# Mutating a minibinder against riboflavin kinase

The target was riboflavin kinase from an unclassified Candidatus Bathyarchaeota archaeon.

Target sequence: MFHYFGEGTLPETLVIKGKVFSGSGEGAKYVKLPWVKKQIAAKCGFTPYPGTLNVRLVEKNFVLKDLAKKVKAVEISSKEGFCRGVCFRAIFKDSTECVIVLPEITGYPDNIVEIVAPVNLREKFGLKDGETVEVKIVLE

Starting binder sequence: SLLYYFLRAARENGNLVAPYIMEAQLAAEDEGLSPEEAARRYSEQFARDNGEPPDEEVFRRVKEAVEQ

Predicted starting complex, target first:
Amino acid sequence: MFHYFGEGTLPETLVIKGKVFSGSGEGAKYVKLPWVKKQIAAKCGFTPYPGTLNVRLVEKNFVLKDLAKKVKAVEISSKEGFCRGVCFRAIFKDSTECVIVLPEITGYPDNIVEIVAPVNLREKFGLKDGETVEVKIVLE
Amino acid sequence: SLLYYFLRAARENGNLVAPYIMEAQLAAEDEGLSPEEAARRYSEQFARDNGEPPDEEVFRRVKEAVEQ
């Protein structure tokens, strides 16, 4: 497959960096909702660990909401008046497939991402608050 | 957190029952409550939190949401 001429190896990921922080733990409740869990499993291909890894971005010119206009993100359909959610496929630390979940509502902070993965990322990678991590968002 | 913003959207859309529906769905999943049991618990909590008698429409809404 590496016999292509031209730009057959164009970047398919966008790397973003941020610092891990602790939230209230409420992300676990959203991910545990049966209709959320089912949609992540069906649409993103993994059963989510019931929690999120919260990351405060150090990037000044990256806005996740603008990325939703440029890539085909996965939609989490809403119930009970919840806003729709959008999932961006990503790879955490070059090893773990995950998604970044974005509520489609004004006022969600531009400088945070909440990551949902099939495992507890803090435990798997021994992450502590303040630690800088990289996440590769899959473009397409 | 994600939950805060999703619940805020529900409140802005006029669904004040949404937090109770969410807790009922979680309780059904975590504790194995039937839809009726979950709806009774959380419709009664809704009534208590609002200082009102139990409302059959709230009960029905929570029950239906737990059922799917």
């Amino acid at each position: 497959m590496f016999h292509y001429f031209g730009e057959g190896t164009l970047p398919e990921t966008l790397v973003i960096k941020g610092k891990v922080f602790s939230g209230s733990g409420e992300g676990a409740k959203y991910v545990k909702l049966p209709w959320v869990k089912k949609q992540i499993a069906a649409k993103c291909g993994f059963t989510p660990y019931p929690g999120t890894l919260n990351v405060r971005l150090v990037e000044k010119n990256f806005v996740l909401k603008d990325l939703a206009k440029k890539v085909k993100a996965v939609e989490i359909s809403s119930k009970e008046g919840f806003c729709r959610g959008v999932c961006f496929r990503a790879i955490f630390k070059d090893s773990t497939e995950c998604v970044i979940v974005l509520p489609e509502i004004t006022g969600y902070p531009d400088n945070i991402v909440e990551i949902v993965a099939p495992v507890n990322l803090r435990e798997k990678f021994g992450l502590k608050d303040g630690e800088t991590v990289e996440v590769k968002i899959v473009l397409e | 957190s994600l939950l805060y913003y999703f619940l805020r959207a529900a409140r802005e859309n006029g669904n004040l029952v949404a937090p109770y529906i969410m807790e009922a769905q979680l309780a059904a999943e975590d504790e194995g409550l039937s839809p009726e049991e979950a709806a009774r618990r959380y419709s009664e909590q809704f009534a208590r939190d609002n200082g009102e008698p139990p409302d059959e429409e709230v009960f029905r809404r929570v029950k239906e949401a737990v059922e799917q």

All structures and binding effects described here were predicted by computer, not measured in a lab.

## 1. p.Tyr5Phe + p.Asn15Asp

The mutations p.Tyr5Phe + p.Asn15Asp rendered the binder far less potent in predicted binding than the starting design, the first template. Binder Tyr5 had rested against target Pro103, Ile105, Gly107, Tyr108 and Pro109, while binder Asn15 hydrogen-bonded to target Glu80. The variant could not be placed reliably. Losing the tyrosine hydroxyl or putting a negative charge beside the glutamate could each have hurt.

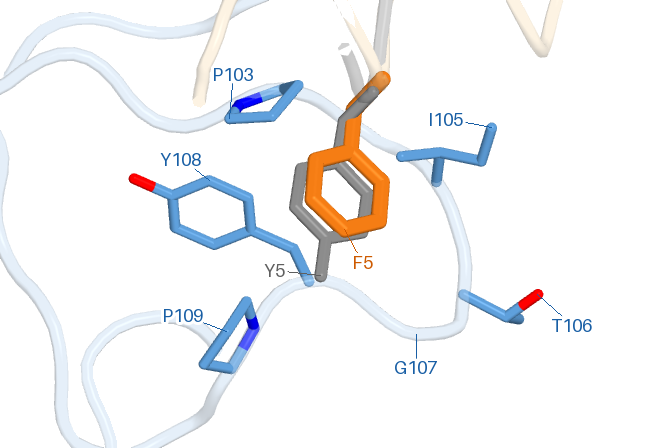
The p.Tyr5Phe mutation, with the old side chain in gray, the new in orange, and target Pro103 and Ile105 through Pro109 in blue. Dashes in these pictures mark polar contacts in a single prediction; the text follows the consensus of the predictions, so the two can differ.

## 2. p.Asn13Ser + p.Glu23Lys

All told, the p.Asn13Ser + p.Glu23Lys variant was predicted to bind much more weakly, with no dependable binding mode. Binder Asn13 had hydrogen-bonded to the backbone of target Gly81, and binder Glu23 had formed a salt bridge with target Lys29. Serine may have been too short, and the new lysine may have turned attraction into repulsion.

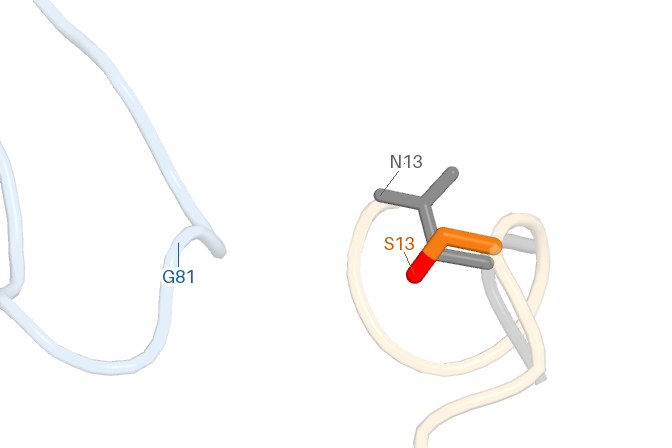
The p.Asn13Ser mutation beside target Gly81.

## 3. p.Leu2Ile + p.Phe6Gln

When p.Leu2Ile + p.Phe6Gln was introduced, predicted binding improved, and this variant became the template. Binder Ile2 kept leucine's contacts with target Val101, Pro103, Tyr108 and Glu114, and added target Tyr30. Binder Gln6 stayed against target Phe82 and Cys83, traded the ring's other contacts for target Ile105, and hydrogen-bonded to the Cys83 backbone.

An amide can satisfy a backbone polar group as a phenyl ring cannot, which may have helped, though neither mutation was tested alone. Elsewhere, binder Ser1 gained a hydrogen bond to target Glu26, while binder Arg8 lost one to target Thr106.

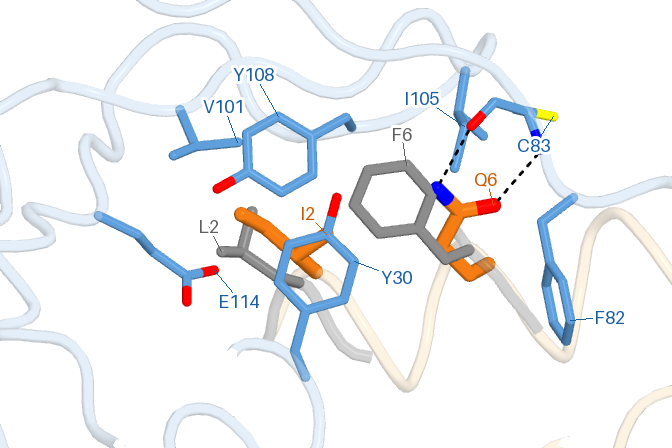
The p.Leu2Ile + p.Phe6Gln mutations among target Tyr30, Phe82, Cys83, Val101, Ile105, Tyr108 and Glu114.

## 4. p.Ser1His + p.Gln6Phe

The pair p.Ser1His + p.Gln6Phe made the binder much less potent in the predictions, leaving its position uncertain. It removed the side chains that had hydrogen-bonded to target Glu26 and the target Cys83 backbone. Since the starting design had accommodated Phe6, the bulky histidine or the ring's pairing with binder Ile2 may have contributed.

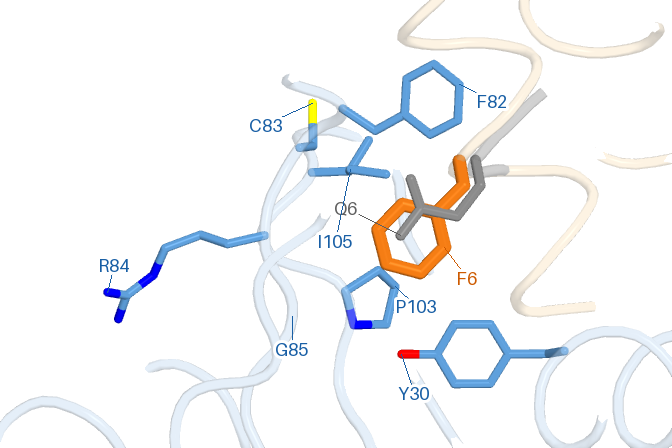
The p.Gln6Phe mutation near target Tyr30, Phe82, Cys83, Pro103 and Ile105.

## 5. p.Tyr5Leu + p.Asp30Asn

Overall, the p.Tyr5Leu + p.Asp30Asn variant was computed to bind far more weakly, and no trustworthy complex emerged. Leucine lacked the flat ring that binder Tyr5 had laid against the target loop from Ile105 to Pro109. Asparagine lacked the charge that had paired binder Asp30 with target Lys32. Either loss could have mattered.

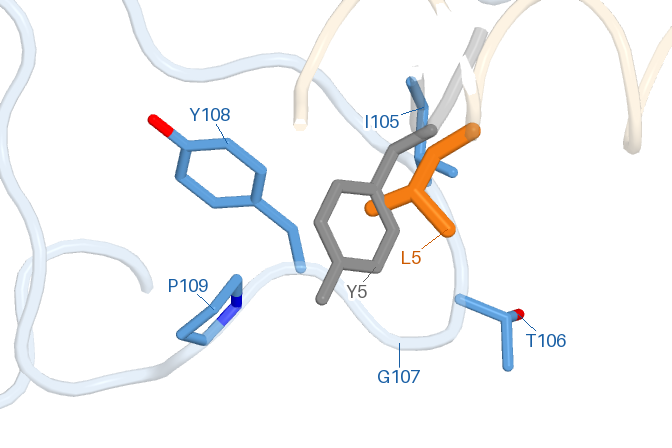
The p.Tyr5Leu mutation beside target Ile105 through Pro109.

## 6. p.Tyr4Gly + p.Glu29Met

With p.Tyr4Gly + p.Glu29Met introduced, modelled binding weakened sharply. Binder Met29 leaned on target Lys32, replacing glutamate's salt bridge to target Lys37. Binder position 4 only grazed target Glu26 before and after, so any cost there probably came from putting flexible glycine into the first helix.

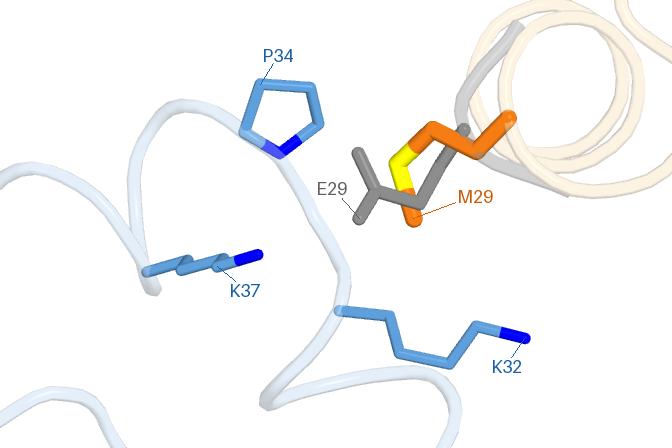
The p.Glu29Met mutation with target Lys32, Pro34 and Lys37.

## 7. p.Leu7Gly + p.Ala65Gly

Together, p.Leu7Gly + p.Ala65Gly left the binder far less potent in predicted binding, without a well-defined placement. Binder Leu7 had contacted target Phe82, whereas binder Ala65 hardly reached target Glu80. The glycines removed a hydrophobic partner for that ring and may also have loosened two helices.

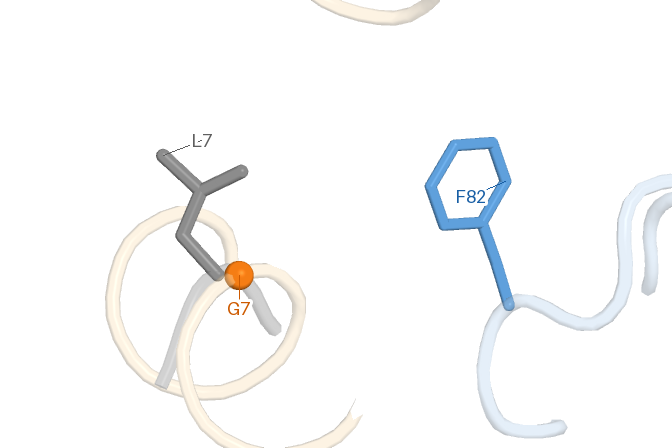
The p.Leu7Gly mutation next to target Phe82.

## 8. p.Glu23Tyr + p.Leu26Ile

On balance, the p.Glu23Tyr + p.Leu26Ile variant was expected to bind much more weakly, and its geometry was unresolved. Binder Leu26 had sat against target Lys29 and Leu33, while binder Glu23 had no consistent partner in this template. Swapping an acid for a bulky ring near the target's lysines may have been costly, but the contacts did not settle the cause.

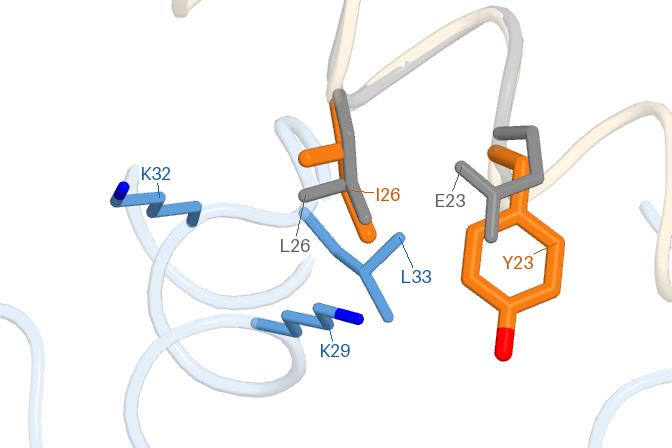
The p.Glu23Tyr + p.Leu26Ile mutations with target Lys29, Lys32 and Leu33.

## 9. p.Tyr5Trp + p.Leu7Trp

Once p.Tyr5Trp + p.Leu7Trp was introduced, predicted binding fell steeply, and no reliable arrangement was found. Binder Tyr5 had fitted against the target loop around Tyr108, and binder Leu7 against target Phe82. Tryptophan's double ring may have been too large for one or both sites.

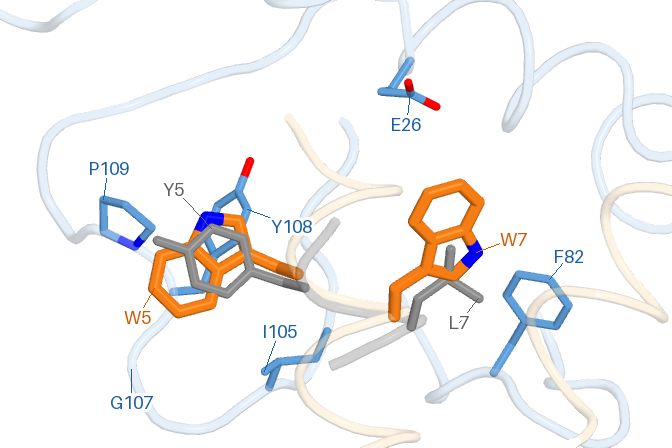
The p.Tyr5Trp + p.Leu7Trp mutations near target Glu26, Phe82, Ile105, Tyr108 and Pro109.

## 10. p.Gln6Asn + p.Asn15Glu

The mutations p.Gln6Asn + p.Asn15Glu rendered the binder neither clearly more nor less potent in the predictions, so the template was retained. Binder Asn6 preserved the hydrogen bond to the target Cys83 backbone and touched target Tyr30 instead of Ile105, suggesting that either amide could serve.

Binder Glu15 brought a like charge close to target Glu80, which asparagine had only brushed. New hydrogen bonds from binder Tyr5 and Arg8 to the backbones of target Gly107 and Thr106 may have offset that repulsion.

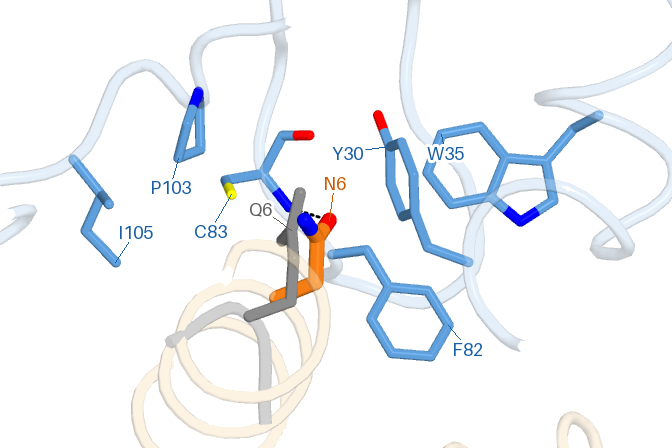
The p.Gln6Asn mutation among target Tyr30, Phe82, Cys83 and Ile105.

## 11. p.Ile2Thr + p.Asn15Phe

All told, the p.Ile2Thr + p.Asn15Phe variant was predicted to bind far more weakly and could not be positioned with confidence. Binder Ile2 had nestled among target Tyr30, Val101, Pro103 and Tyr108, a largely hydrophobic site that probably suited the smaller, polar threonine poorly. Binder Phe15 also put a large ring in a loop that had only skimmed target Glu80 and Gly81.

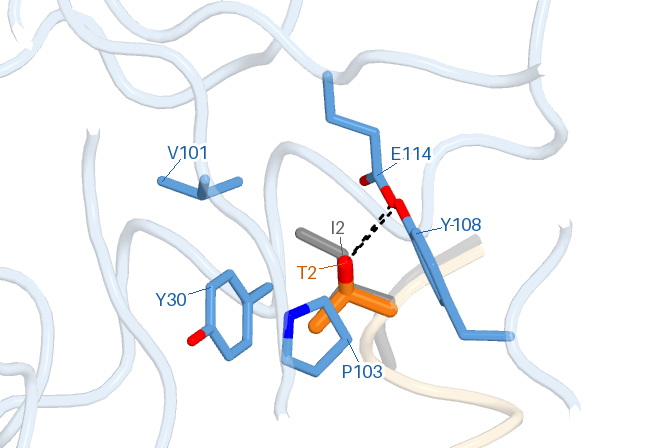
The p.Ile2Thr mutation with target Tyr30, Val101, Pro103, Tyr108 and Glu114.

## 12. p.Ile2Leu + p.Tyr5Phe

When p.Ile2Leu + p.Tyr5Phe was introduced, computed binding weakened greatly. Both side chains kept their predecessors' target partners, so the contacts did not explain the drop. Leu2 had been tolerated in the starting design, which cast some suspicion on the missing Tyr5 hydroxyl without isolating it.

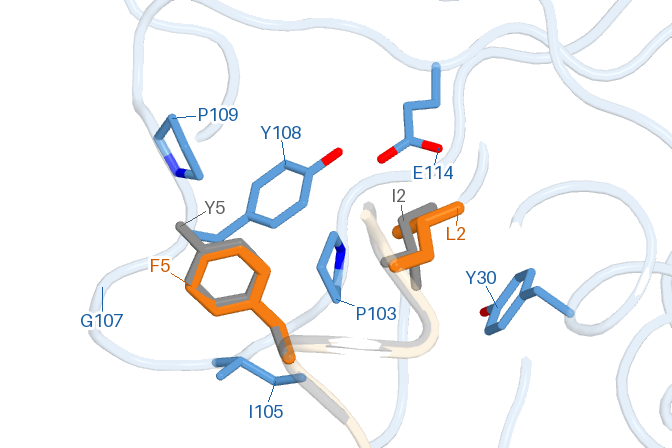
The p.Ile2Leu + p.Tyr5Phe mutations near target Tyr30, Pro103, Ile105, Tyr108, Pro109 and Glu114.

## 13. p.Ile2His + p.Gln6Ile

The combination p.Ile2His + p.Gln6Ile made the binder much less potent in modelled binding, with no convincing docked structure. Histidine brought a polar ring to the hydrophobic site by target Val101 and Pro103, while isoleucine's side chain could not hydrogen-bond to target Cys83. Both sites plausibly received mismatched chemistry.

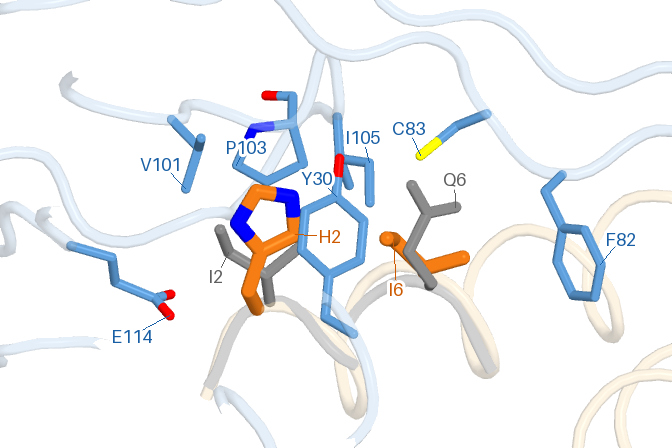
The p.Ile2His + p.Gln6Ile mutations among target Tyr30, Phe82, Cys83, Val101 and Pro103.

## 14. p.Ile21Ala + p.Glu23Arg

Taken as a whole, the p.Ile21Ala + p.Glu23Arg variant was expected to bind far more weakly, and its placement was unreliable. Alanine removed most of the side chain with which binder Ile21 had met target Glu80. Binder Glu23 had no stable contact to lose, but arginine there may have been repelled by target Lys29.

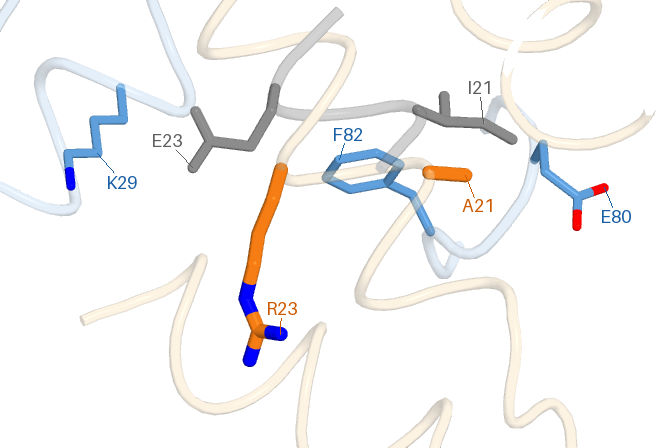
The p.Ile21Ala + p.Glu23Arg mutations with target Lys29, Glu80 and Phe82.

## 15. p.Glu29Trp + p.Ala65Tyr

With p.Glu29Trp + p.Ala65Tyr in place, predicted binding dropped sharply, and no clear binding mode remained. Tryptophan could not reproduce the salt bridge from binder Glu29 to target Lys37. Tyrosine may have crowded the edge of the interface, where binder Ala65 had just reached target Glu80.

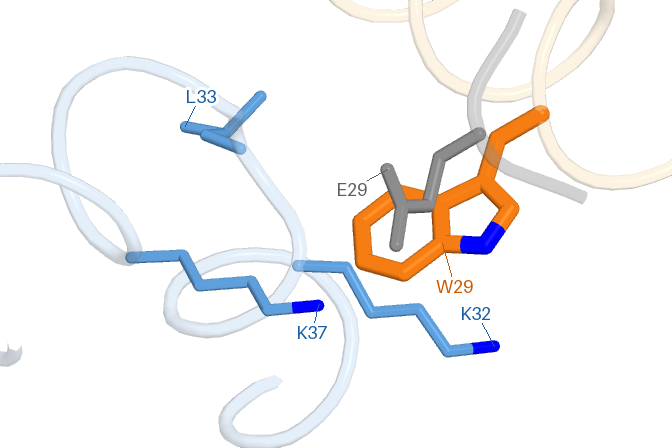
The p.Glu29Trp mutation near target Lys32, Leu33 and Lys37.

## 16. p.Gln25Leu + p.Leu26Ile

The mutations p.Gln25Leu + p.Leu26Ile rendered the binder more potent in predicted binding, and both joined the template. Binder Leu25 kept glutamine's contact with target Pro34 and also reached target Trp35, plausibly a better match for those two rings. Binder Ile26 stayed on target Lys29 and exchanged target Leu33 for Lys32.

The salt bridge from binder Glu29 to target Lys37 disappeared, so it was apparently dispensable here. Ile26 had also appeared in variant 8, making Tyr23 the likelier problem there.

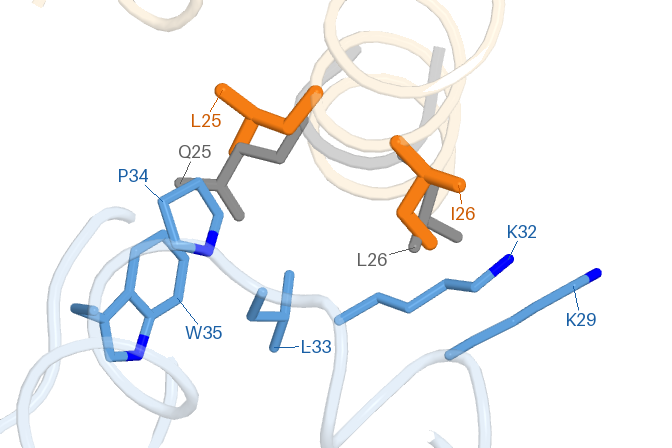
The p.Gln25Leu + p.Leu26Ile mutations with target Lys29, Lys32, Leu33, Pro34 and Trp35.

## 17. p.Ala18Ser + p.Ile21Val

Overall, the p.Ala18Ser + p.Ile21Val variant was predicted to bind more strongly and became the template. Binder Ser18 retained alanine's contact with target Phe82 and added a hydrogen bond to the backbone of target Glu80. The smaller binder Val21 still touched that glutamate, perhaps leaving room for the new salt bridge it formed with binder Arg61. Binder Asn15 lost a hydrogen bond to the target Glu80 backbone and settled against target Gly81.

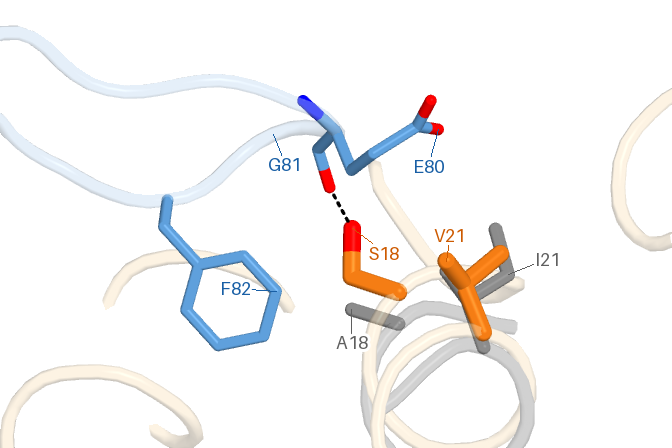
The p.Ala18Ser + p.Ile21Val mutations beside target Glu80, Gly81 and Phe82.

## The final design and what the target wants

Variant 17 was the best design, carrying p.Leu2Ile + p.Phe6Gln + p.Ala18Ser + p.Ile21Val + p.Gln25Leu + p.Leu26Ile. It was predicted to bind far better than the starting design, with a confidently modelled interface.

Final binder sequence: SILYYQLRAARENGNLVSPYVMEALIAAEDEGLSPEEAARRYSEQFARDNGEPPDEEVFRRVKEAVEQ

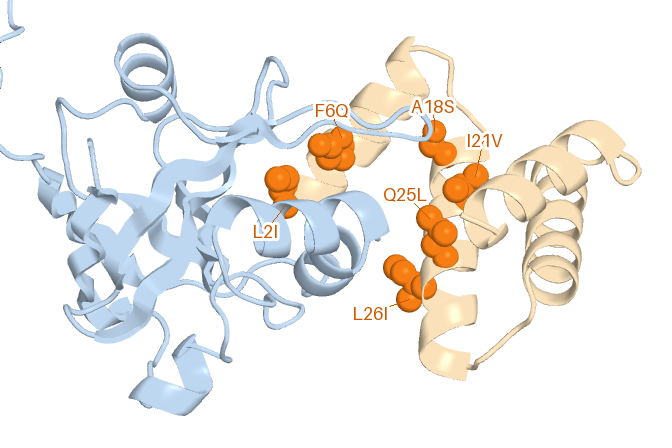
The final complex, with the target in pale blue, the binder in pale orange, and side chains that differ from the start as orange spheres.

On the binder's first helix, the predictions favored hydrophobic Ile2 against target Tyr30, Val101 and Pro103, Tyr5 along the target loop around Tyr108, and Leu7 on target Phe82. At binder position 6 they favored an amide able to hydrogen-bond to the target Cys83 backbone.

On the second helix, they favored small, polar Ser18 and compact Val21 beside target Glu80, nonpolar Leu25 on target Pro34 and Trp35, and Ile26 along target Lys29 and Lys32. Binder Glu23 and Asp30 paired with those lysines, and binder Arg61, from the fourth helix, with target Glu80.

The predictions disfavored variants with polar residues at binder position 2, replacements for Tyr5, positive charge at position 23, glycine in the helices, or large aromatics at positions 7, 23, 29 and 65. Because every variant carried two mutations, each of these single-position preferences remains an inference.